# Nanobody replacements at a loop-rich site on a DUF3768 protein

The site on this DUF3768 domain-containing protein posed a mixed chemical problem. Its loops and strands placed aromatic rings and prolines among acidic and basic side chains, so a binder had to cover nonpolar surface while accommodating charges that would otherwise sit in water.

Target sequence: MLTTHNPAKIAALNDAARKSFSGCRVYMTPGVQALYQTQAIAARVQAYDDFNQRNDPYGEHDFGSFEFCGETIFWKIEYYDLDFQMHSLDPSDPDITARVLTIMLGHEY

Starting nanobody sequence: QLQLVESGGGLVQAGGSMRLSCAASRNVDISIMGWHRQAPGKQRELVAKIQQGWILRADSVKGRFTISRDNTKNTVYLQMNSLKVEDTAVYYCAARVKGYADFYWGQGTQVTVSS

The two are predicted to dock like this:
């Protein structure tokens, strides 16, 4: 059974999770960890606001990138059901959605 | 270098059907594919997208338009039924390719619905 999807509501949930690292599982890839700058990289992810029509045409705020110390860092939020068996049926409903935030190097993406 | 190529647009009578296709010019790993449209003097708006099997459609096209993706790759389709004059627009294909920050966009294909 599908419910109505609202990109603005999805963006608000994604922003809250990204800015606080609360309400999601956060992973950093081995390449990101090997930079030995995890706190600074996390802070840049939490402060990210460079959404525009080219990189975020659906307005969901689920993906971004920035340059850090000569590396390209990507971050993404993915939506799963609470048991991590399938994608979420409604990313705008936090009662049925588990969010995973992954921070990775460009070549790891 | 990577190009999204739309096809299938044209002139159709109201109440008719039309199918748009969009193919990537290379075999690349695409996480999202979808369609947007822009009518003259209006902002570009979402029509439909597919992401890992999750489908989002604009309210204005629910029940009339169906998006699908070829499981072997990099082609997305938009089946448009019960077309209305207000569906007249340039339809753009869009894709998020893994490893790239910006979406790729096609050049657009005109769909004109006459009464």
């Amino acid at each position: 059974m599908l419910t109505t999807h609202n990109p603005a509501k999805i963006a608000a949930l994604n922003d809250a999770a990204r800015k606080s690292f609360s309400g999601c599982r956060v992973y950093m890839t081995p390449g990101v960890q090997a930079l030995y700058q995890t706190q600074a990289i996390a802070a840049r992810v939490q402060a990210y606001d460079d959404f525009n029509q080219r990189n975020d045409p659906y307005g969901e705020h689920d993906f971004g990138s920035f340059e850090f110390c000569g590396e390209t860092i990507f971050w993404k939020i993915e939506y799963y059901d609470l048991d991590f068996q399938m994608h979420s049926l409604d990313p705008s409903d936090p009662d049925i959605t588990a969010r995973v935030l992954t921070i990775m190097l460009g070549h790891e993406y | 270098q990577l190009q999204l190529v739309e096809s299938g647009g044209g002139l159709v009578q109201a109440g008719g059907s039309m199918r748009l296709s969009c193919a990537a010019s290379r075999n690349v790993d695409i996480s999202i594919m979808g369609w947007h449209r822009q009518a003259p003097g209006k902002q570009r708006e979402l029509v439909a997208k597919i992401q890992q099997g999750w489908i989002l459609r604009a309210d204005s096209v629910k029940g009339r338009f169906t998006i699908s993706r070829d499981n072997t790759k990099n082609t997305v389709y938009l089946q448009m039924n019960s077309l209305k004059v207000e569906d007249t627009a340039v339809y753009y294909c869009a894709a998020r390719v893994k490893g790239y920050a910006d979406f790729y966009w096609g050049q657009g294909t005109q769909v004109t619905v006459s009464s």

All structures and binding effects were model predictions, and experiments might show something different. Residues were numbered sequentially along each chain, not by an antibody scheme. Each variant was made from the working design, the best one up to that point, and compared with it.

## p.Ser31Asp

In a word, predicted binding with p.Ser31Asp in CDR1 was better. The binder's serine had only grazed target Tyr109, whereas aspartate formed a hydrogen bond with it. A carboxylate is a good acceptor for a tyrosine hydroxyl, which may explain the gain. The replacement entered the working design.

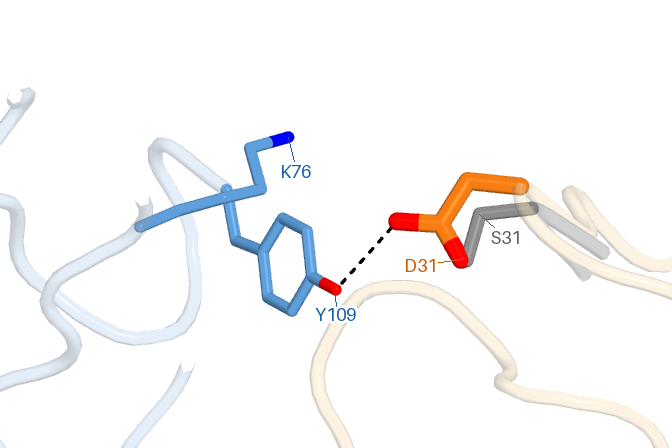
The p.Ser31Asp site, with the old side chain in gray, the new one in orange, and target Lys76 and Tyr109 in blue. Here and below, any dashes link polar atoms that lie close in one sampled model; the description keeps to bonds found in a majority of the models.

## p.Lys49Val

Upon p.Lys49Val in CDR2, the complex was predicted to form less readily. Valine preserved the packing against target Tyr58 but could not replace lysine's salt bridge to target Glu60, the likeliest cause of the decline. Binder Gln52 also lost its hydrogen bond to target Glu78. Lysine stayed.

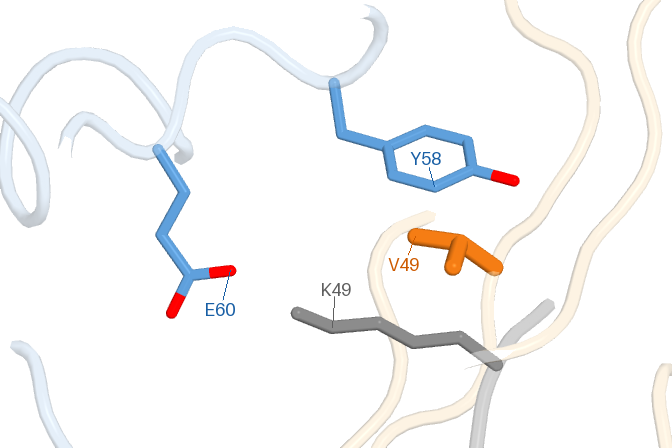
The p.Lys49Val site beside target Tyr58 and Glu60.

## p.Trp54Arg

Against the working design, p.Trp54Arg in CDR2 likely tied on predicted binding. Tryptophan had rested against target Tyr79, His87 and Pro91. Arginine gave up the histidine contact and added a salt bridge to target Glu60, so charge pairing may have offset the lost ring packing. It was not adopted.

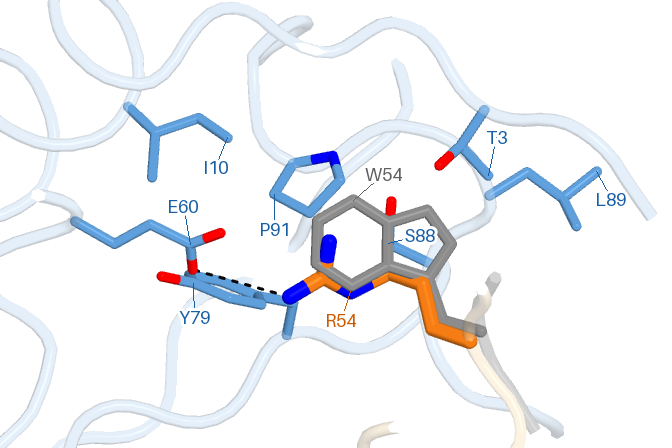
The p.Trp54Arg site, with target residues including Glu60, Tyr79 and Pro91.

## p.Trp54Gln

The computed effect of p.Trp54Gln was best summed up as neutral. Glutamine traded the ring's packing for a hydrogen bond to the backbone of target Ser88, suggesting that this CDR2 position could engage the nearby loop in different ways. The working design retained tryptophan.

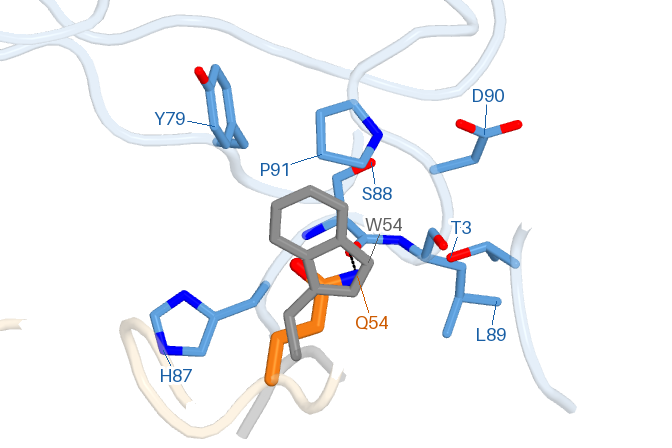
A view of p.Trp54Gln near target Tyr79, His87, Ser88 and Pro91.

## p.Asp31Phe

With p.Asp31Phe, the modelled complex formed far less readily. Aspartate had hydrogen-bonded to target Tyr109, which a phenylalanine side chain cannot do in the same way. The variant could not be placed reliably on the target, however, so no new contacts were available to explain the result. Aspartate remained in CDR1.

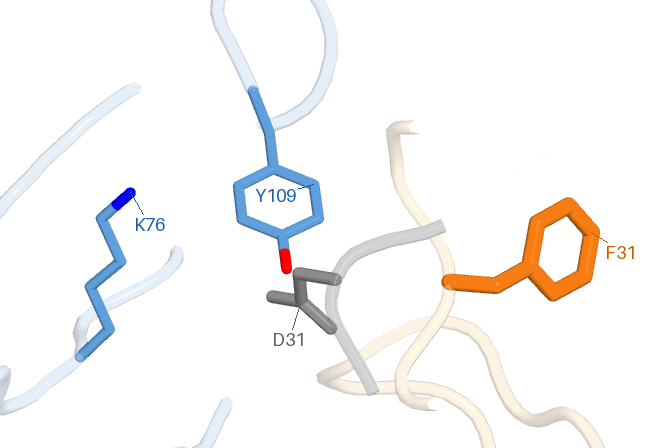
A view of p.Asp31Phe with target Lys76 and Tyr109.

## p.Tyr100His and p.Asp102Pro

Together, p.Tyr100His and p.Asp102Pro in CDR3 likely lost to the working design on predicted binding, by a wide margin. Histidine, like tyrosine, only skimmed target Phe63 and Phe74. Proline removed aspartate's salt bridge to target Arg54, and the backbone hydrogen bond from binder Phe103 to that arginine disappeared too. Proline may have distorted the loop, but neither replacement was tested alone. Both were dropped.

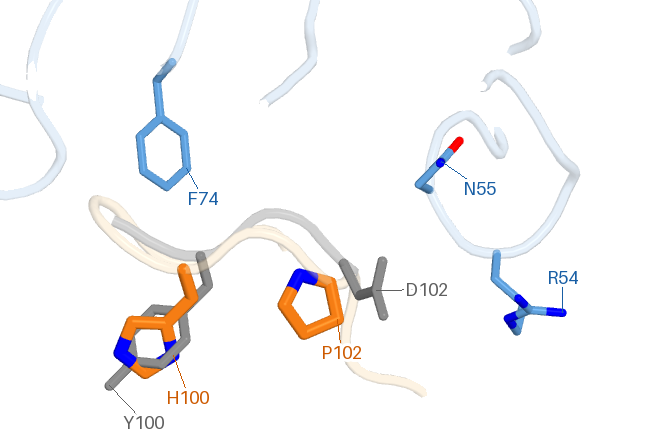
The p.Tyr100His and p.Asp102Pro sites with target Arg54, Asn55 and Phe74.

## p.Ala101Met

The one-word prediction for p.Ala101Met in CDR3 was worse. Alanine had lightly touched target Asn55, Phe63, Ser65 and Phe74, and methionine pressed more closely against all but the last. Added contact alone did not explain the decline, though fitting a long side chain here may have carried a cost. Alanine was kept.

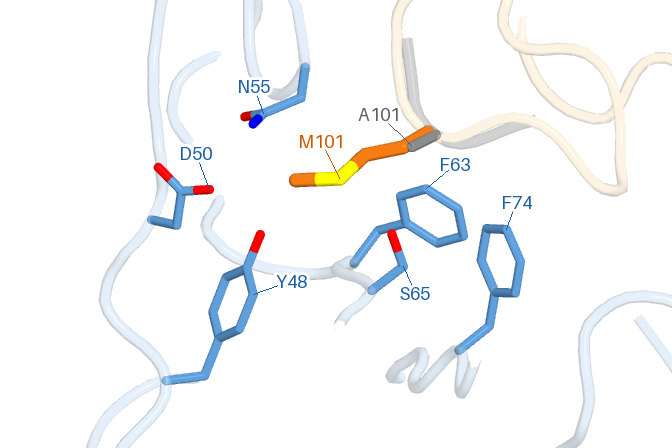
A close-up of p.Ala101Met near target Asn55, Phe63, Ser65 and Phe74.

## p.Trp54Tyr

Upon p.Trp54Tyr, the complex was expected to form more readily. Tyrosine maintained packing with target Tyr79 and Pro91, left His87, and both contacted and hydrogen-bonded to target Glu60. Combining a ring with a hydroxyl donor apparently suited this mixed surface, although binder Gln52 lost its bond to target Glu78. Tyrosine joined Asp31 in the working design.

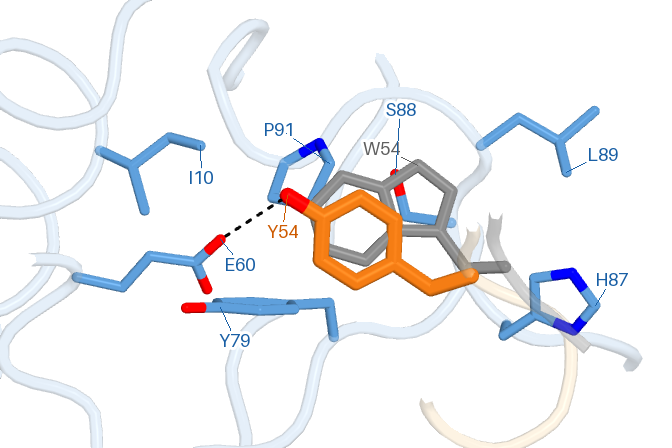
A close-up of p.Trp54Tyr near target Glu60, Tyr79, His87 and Pro91.

## p.Phe103Ala

Against the working design, p.Phe103Ala in CDR3 likely lost heavily on computed binding. The backbone hydrogen bond to target Arg54 survived, but where phenylalanine had covered target Asn55, Pro57 and Tyr58, alanine reached only Pro57. Backbone hydrogen bonds from binder Trp35 and Ala48 to target Tyr58 also vanished, suggesting that the ring helped seat this target loop. Phenylalanine stayed.

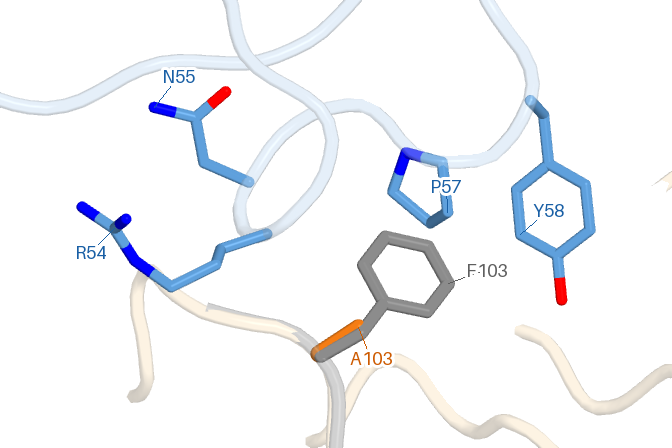
The p.Phe103Ala site with target Arg54, Asn55, Pro57 and Tyr58.

## p.Asp31Ile

Put briefly, predicted binding with p.Asp31Ile was far worse. Isoleucine merely brushed target Tyr109, where aspartate had made a hydrogen bond. Binder Arg96 also lost its salt bridge to target Asp62 and its hydrogen bond to target Tyr109. A nonpolar group in CDR1 seemed to unsettle this polar network, and the variant was set aside.

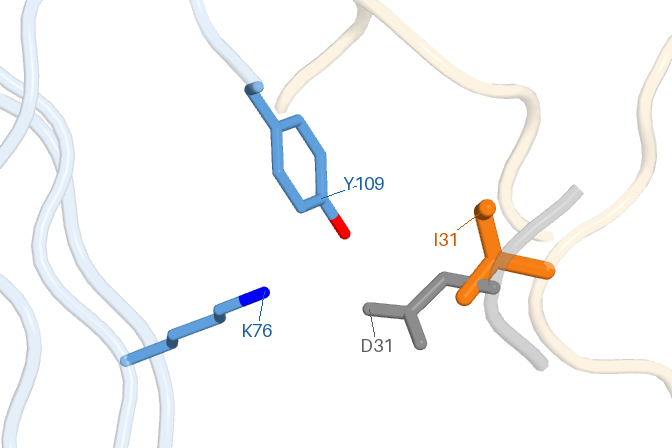
The p.Asp31Ile site beside target Lys76 and Tyr109.

## p.Val97Ile

After p.Val97Ile in CDR3, the modelled complex formed about as readily. Both side chains made only glancing contact with target Tyr109, so the extra carbon probably had little to act on. Hydrogen bonds shifted elsewhere without a clear net effect, and valine was retained.

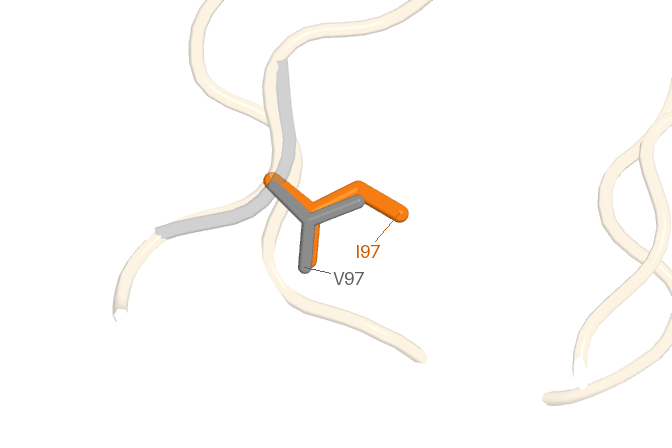
The p.Val97Ile site, with no target residue near enough to be drawn.

## p.Phe103Met

On predicted binding, p.Phe103Met likely lost to the working design. Methionine kept the backbone bond to target Arg54 and lay against target Pro57 and Tyr58, but no longer against Asn55. Binder framework residue His36 also lost its hold on target Pro57. A flexible nonpolar chain appeared to be only a partial substitute for the flat ring, so phenylalanine remained.

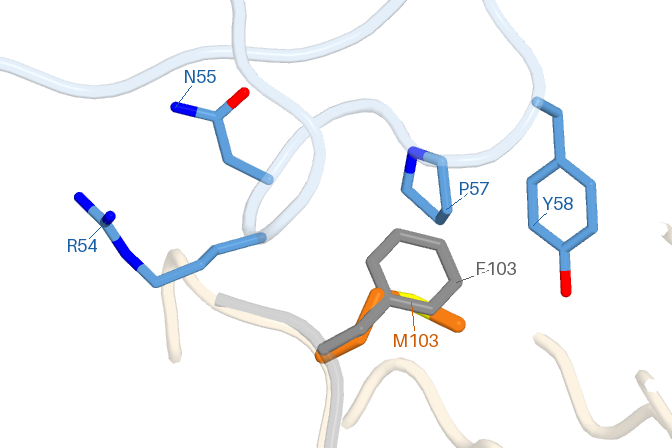
A view of p.Phe103Met with target Arg54, Asn55, Pro57 and Tyr58.

## p.Ala101Thr

Summed up in a word, the computed result of p.Ala101Thr was worse. Threonine turned alanine's light contacts into packing with target Asn55 and Phe63 and a hydrogen bond to target Ser65, while binder Arg96 lost its bond to target Tyr109. As with methionine, added bulk may have impaired the fit of CDR3. The replacement was not carried forward.

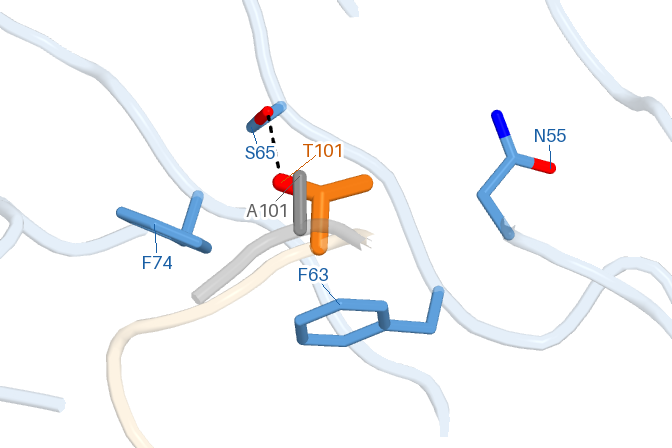
A view of p.Ala101Thr with target Asn55, Phe63, Ser65 and Phe74.

## p.Tyr54Trp and p.Leu56Ala

Upon p.Tyr54Trp and p.Leu56Ala in CDR2, the complex was predicted to form more readily. Tryptophan lacked tyrosine's hydrogen bond to target Glu60 but extended the packing to target His5 and Ile10. Alanine, like leucine, contacted target His5. Elsewhere, binder Asp31 gained a salt bridge to target Lys76.

Tryptophan had ranked below tyrosine while binder Leu56 was present, so the smaller neighbor may have let the larger ring settle differently. That remained an inference, because p.Leu56Ala was never tried alone. Both replacements entered the working design.

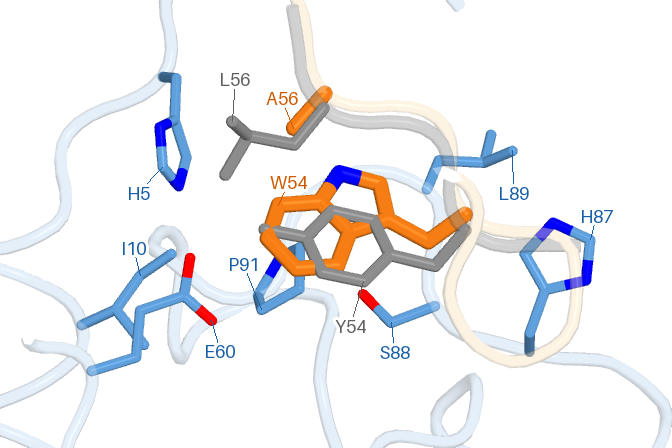
The p.Tyr54Trp and p.Leu56Ala sites near target His5, Ile10, Glu60 and Pro91.

## p.Trp54Asp

Against the working design, p.Trp54Asp likely lost by a large margin on modelled binding. Aspartate touched and hydrogen-bonded to target His87 but surrendered tryptophan's packing with target His5, Ile10, Glu60, Tyr79 and Pro91. Since arginine and glutamine had been tolerated in an earlier background, negative charge near target Glu60 may have compounded the packing loss. Tryptophan stayed.

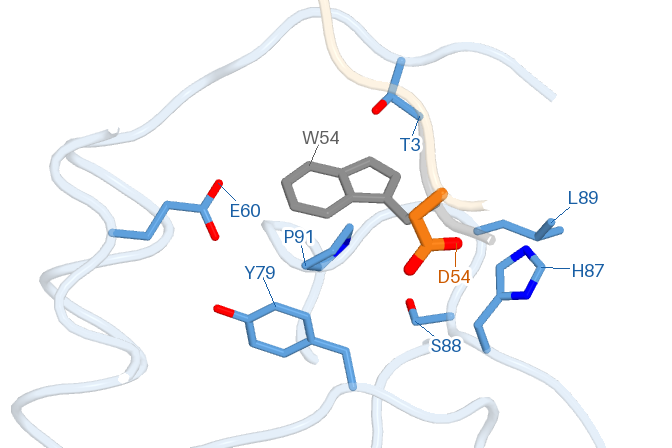
A close-up of p.Trp54Asp near target Glu60, Tyr79, His87 and Pro91.

## p.Gln52Thr and p.Ala101Val

In short, the prediction for p.Gln52Thr with p.Ala101Val was far worse. In CDR2, threonine lay against target His87 and lost glutamine's hydrogen bond to target Glu78. In CDR3, valine pressed against target Phe63, Gly64 and Ser65, a stretch that alanine had only grazed. The lost bond, the added bulk or both could have been responsible, and neither replacement was kept.

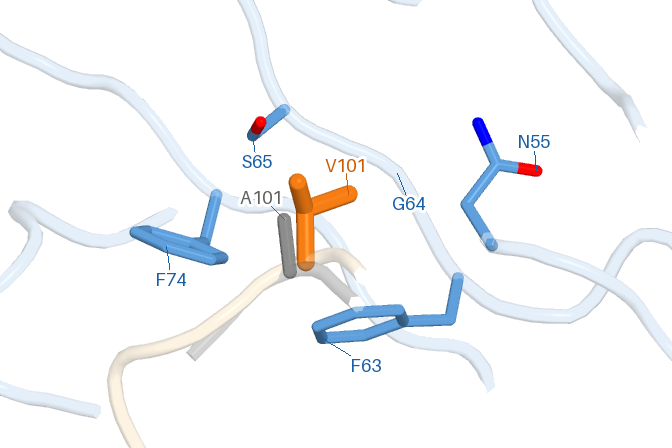
A close-up of p.Ala101Val near target Phe63, Gly64 and Ser65.

## The design with p.Ser31Asp and p.Leu56Ala

The best design overall carried p.Ser31Asp and p.Leu56Ala, with binder position 54 back at its original tryptophan. Its predicted binding was far better than that of the start, and its interface was modelled with confidence.

Final nanobody sequence: QLQLVESGGGLVQAGGSMRLSCAASRNVDIDIMGWHRQAPGKQRELVAKIQQGWIARADSVKGRFTISRDNTKNTVYLQMNSLKVEDTAVYYCAARVKGYADFYWGQGTQVTVSS

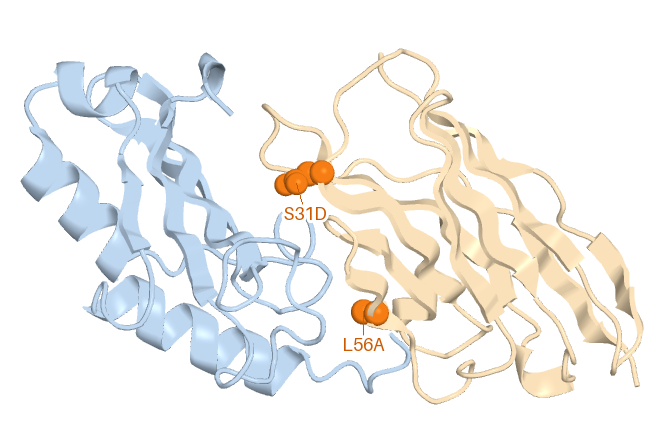
The whole final complex, with the target in pale blue, the binder in pale orange, and side chains differing from the start as orange spheres.

## What the predictions favored

The predictions favored charged binder residues with matching partners: Asp31 facing target Lys76 and Tyr109, and Lys49 facing target Glu60. Binder Gln52, Arg96 and Asp102 engaged target Glu78, Asp62 and Arg54, respectively, although no variant isolated their contributions.

For packing, they favored binder Phe103 over target Asn55, Pro57 and Tyr58, and an aromatic ring at binder position 54 against target Tyr79 and Pro91, best as tryptophan paired with binder Ala56. Binder position 101 did best as a small alanine, while position 97 accepted valine or isoleucine.

The binder changes predicted to be worth avoiding were bulky nonpolar groups at 31, loss of the positive charge at 49, aspartate at 54, removal of the ring at 103, and possibly proline at 102. Larger side chains at 101 were also disfavored, even when they added contacts.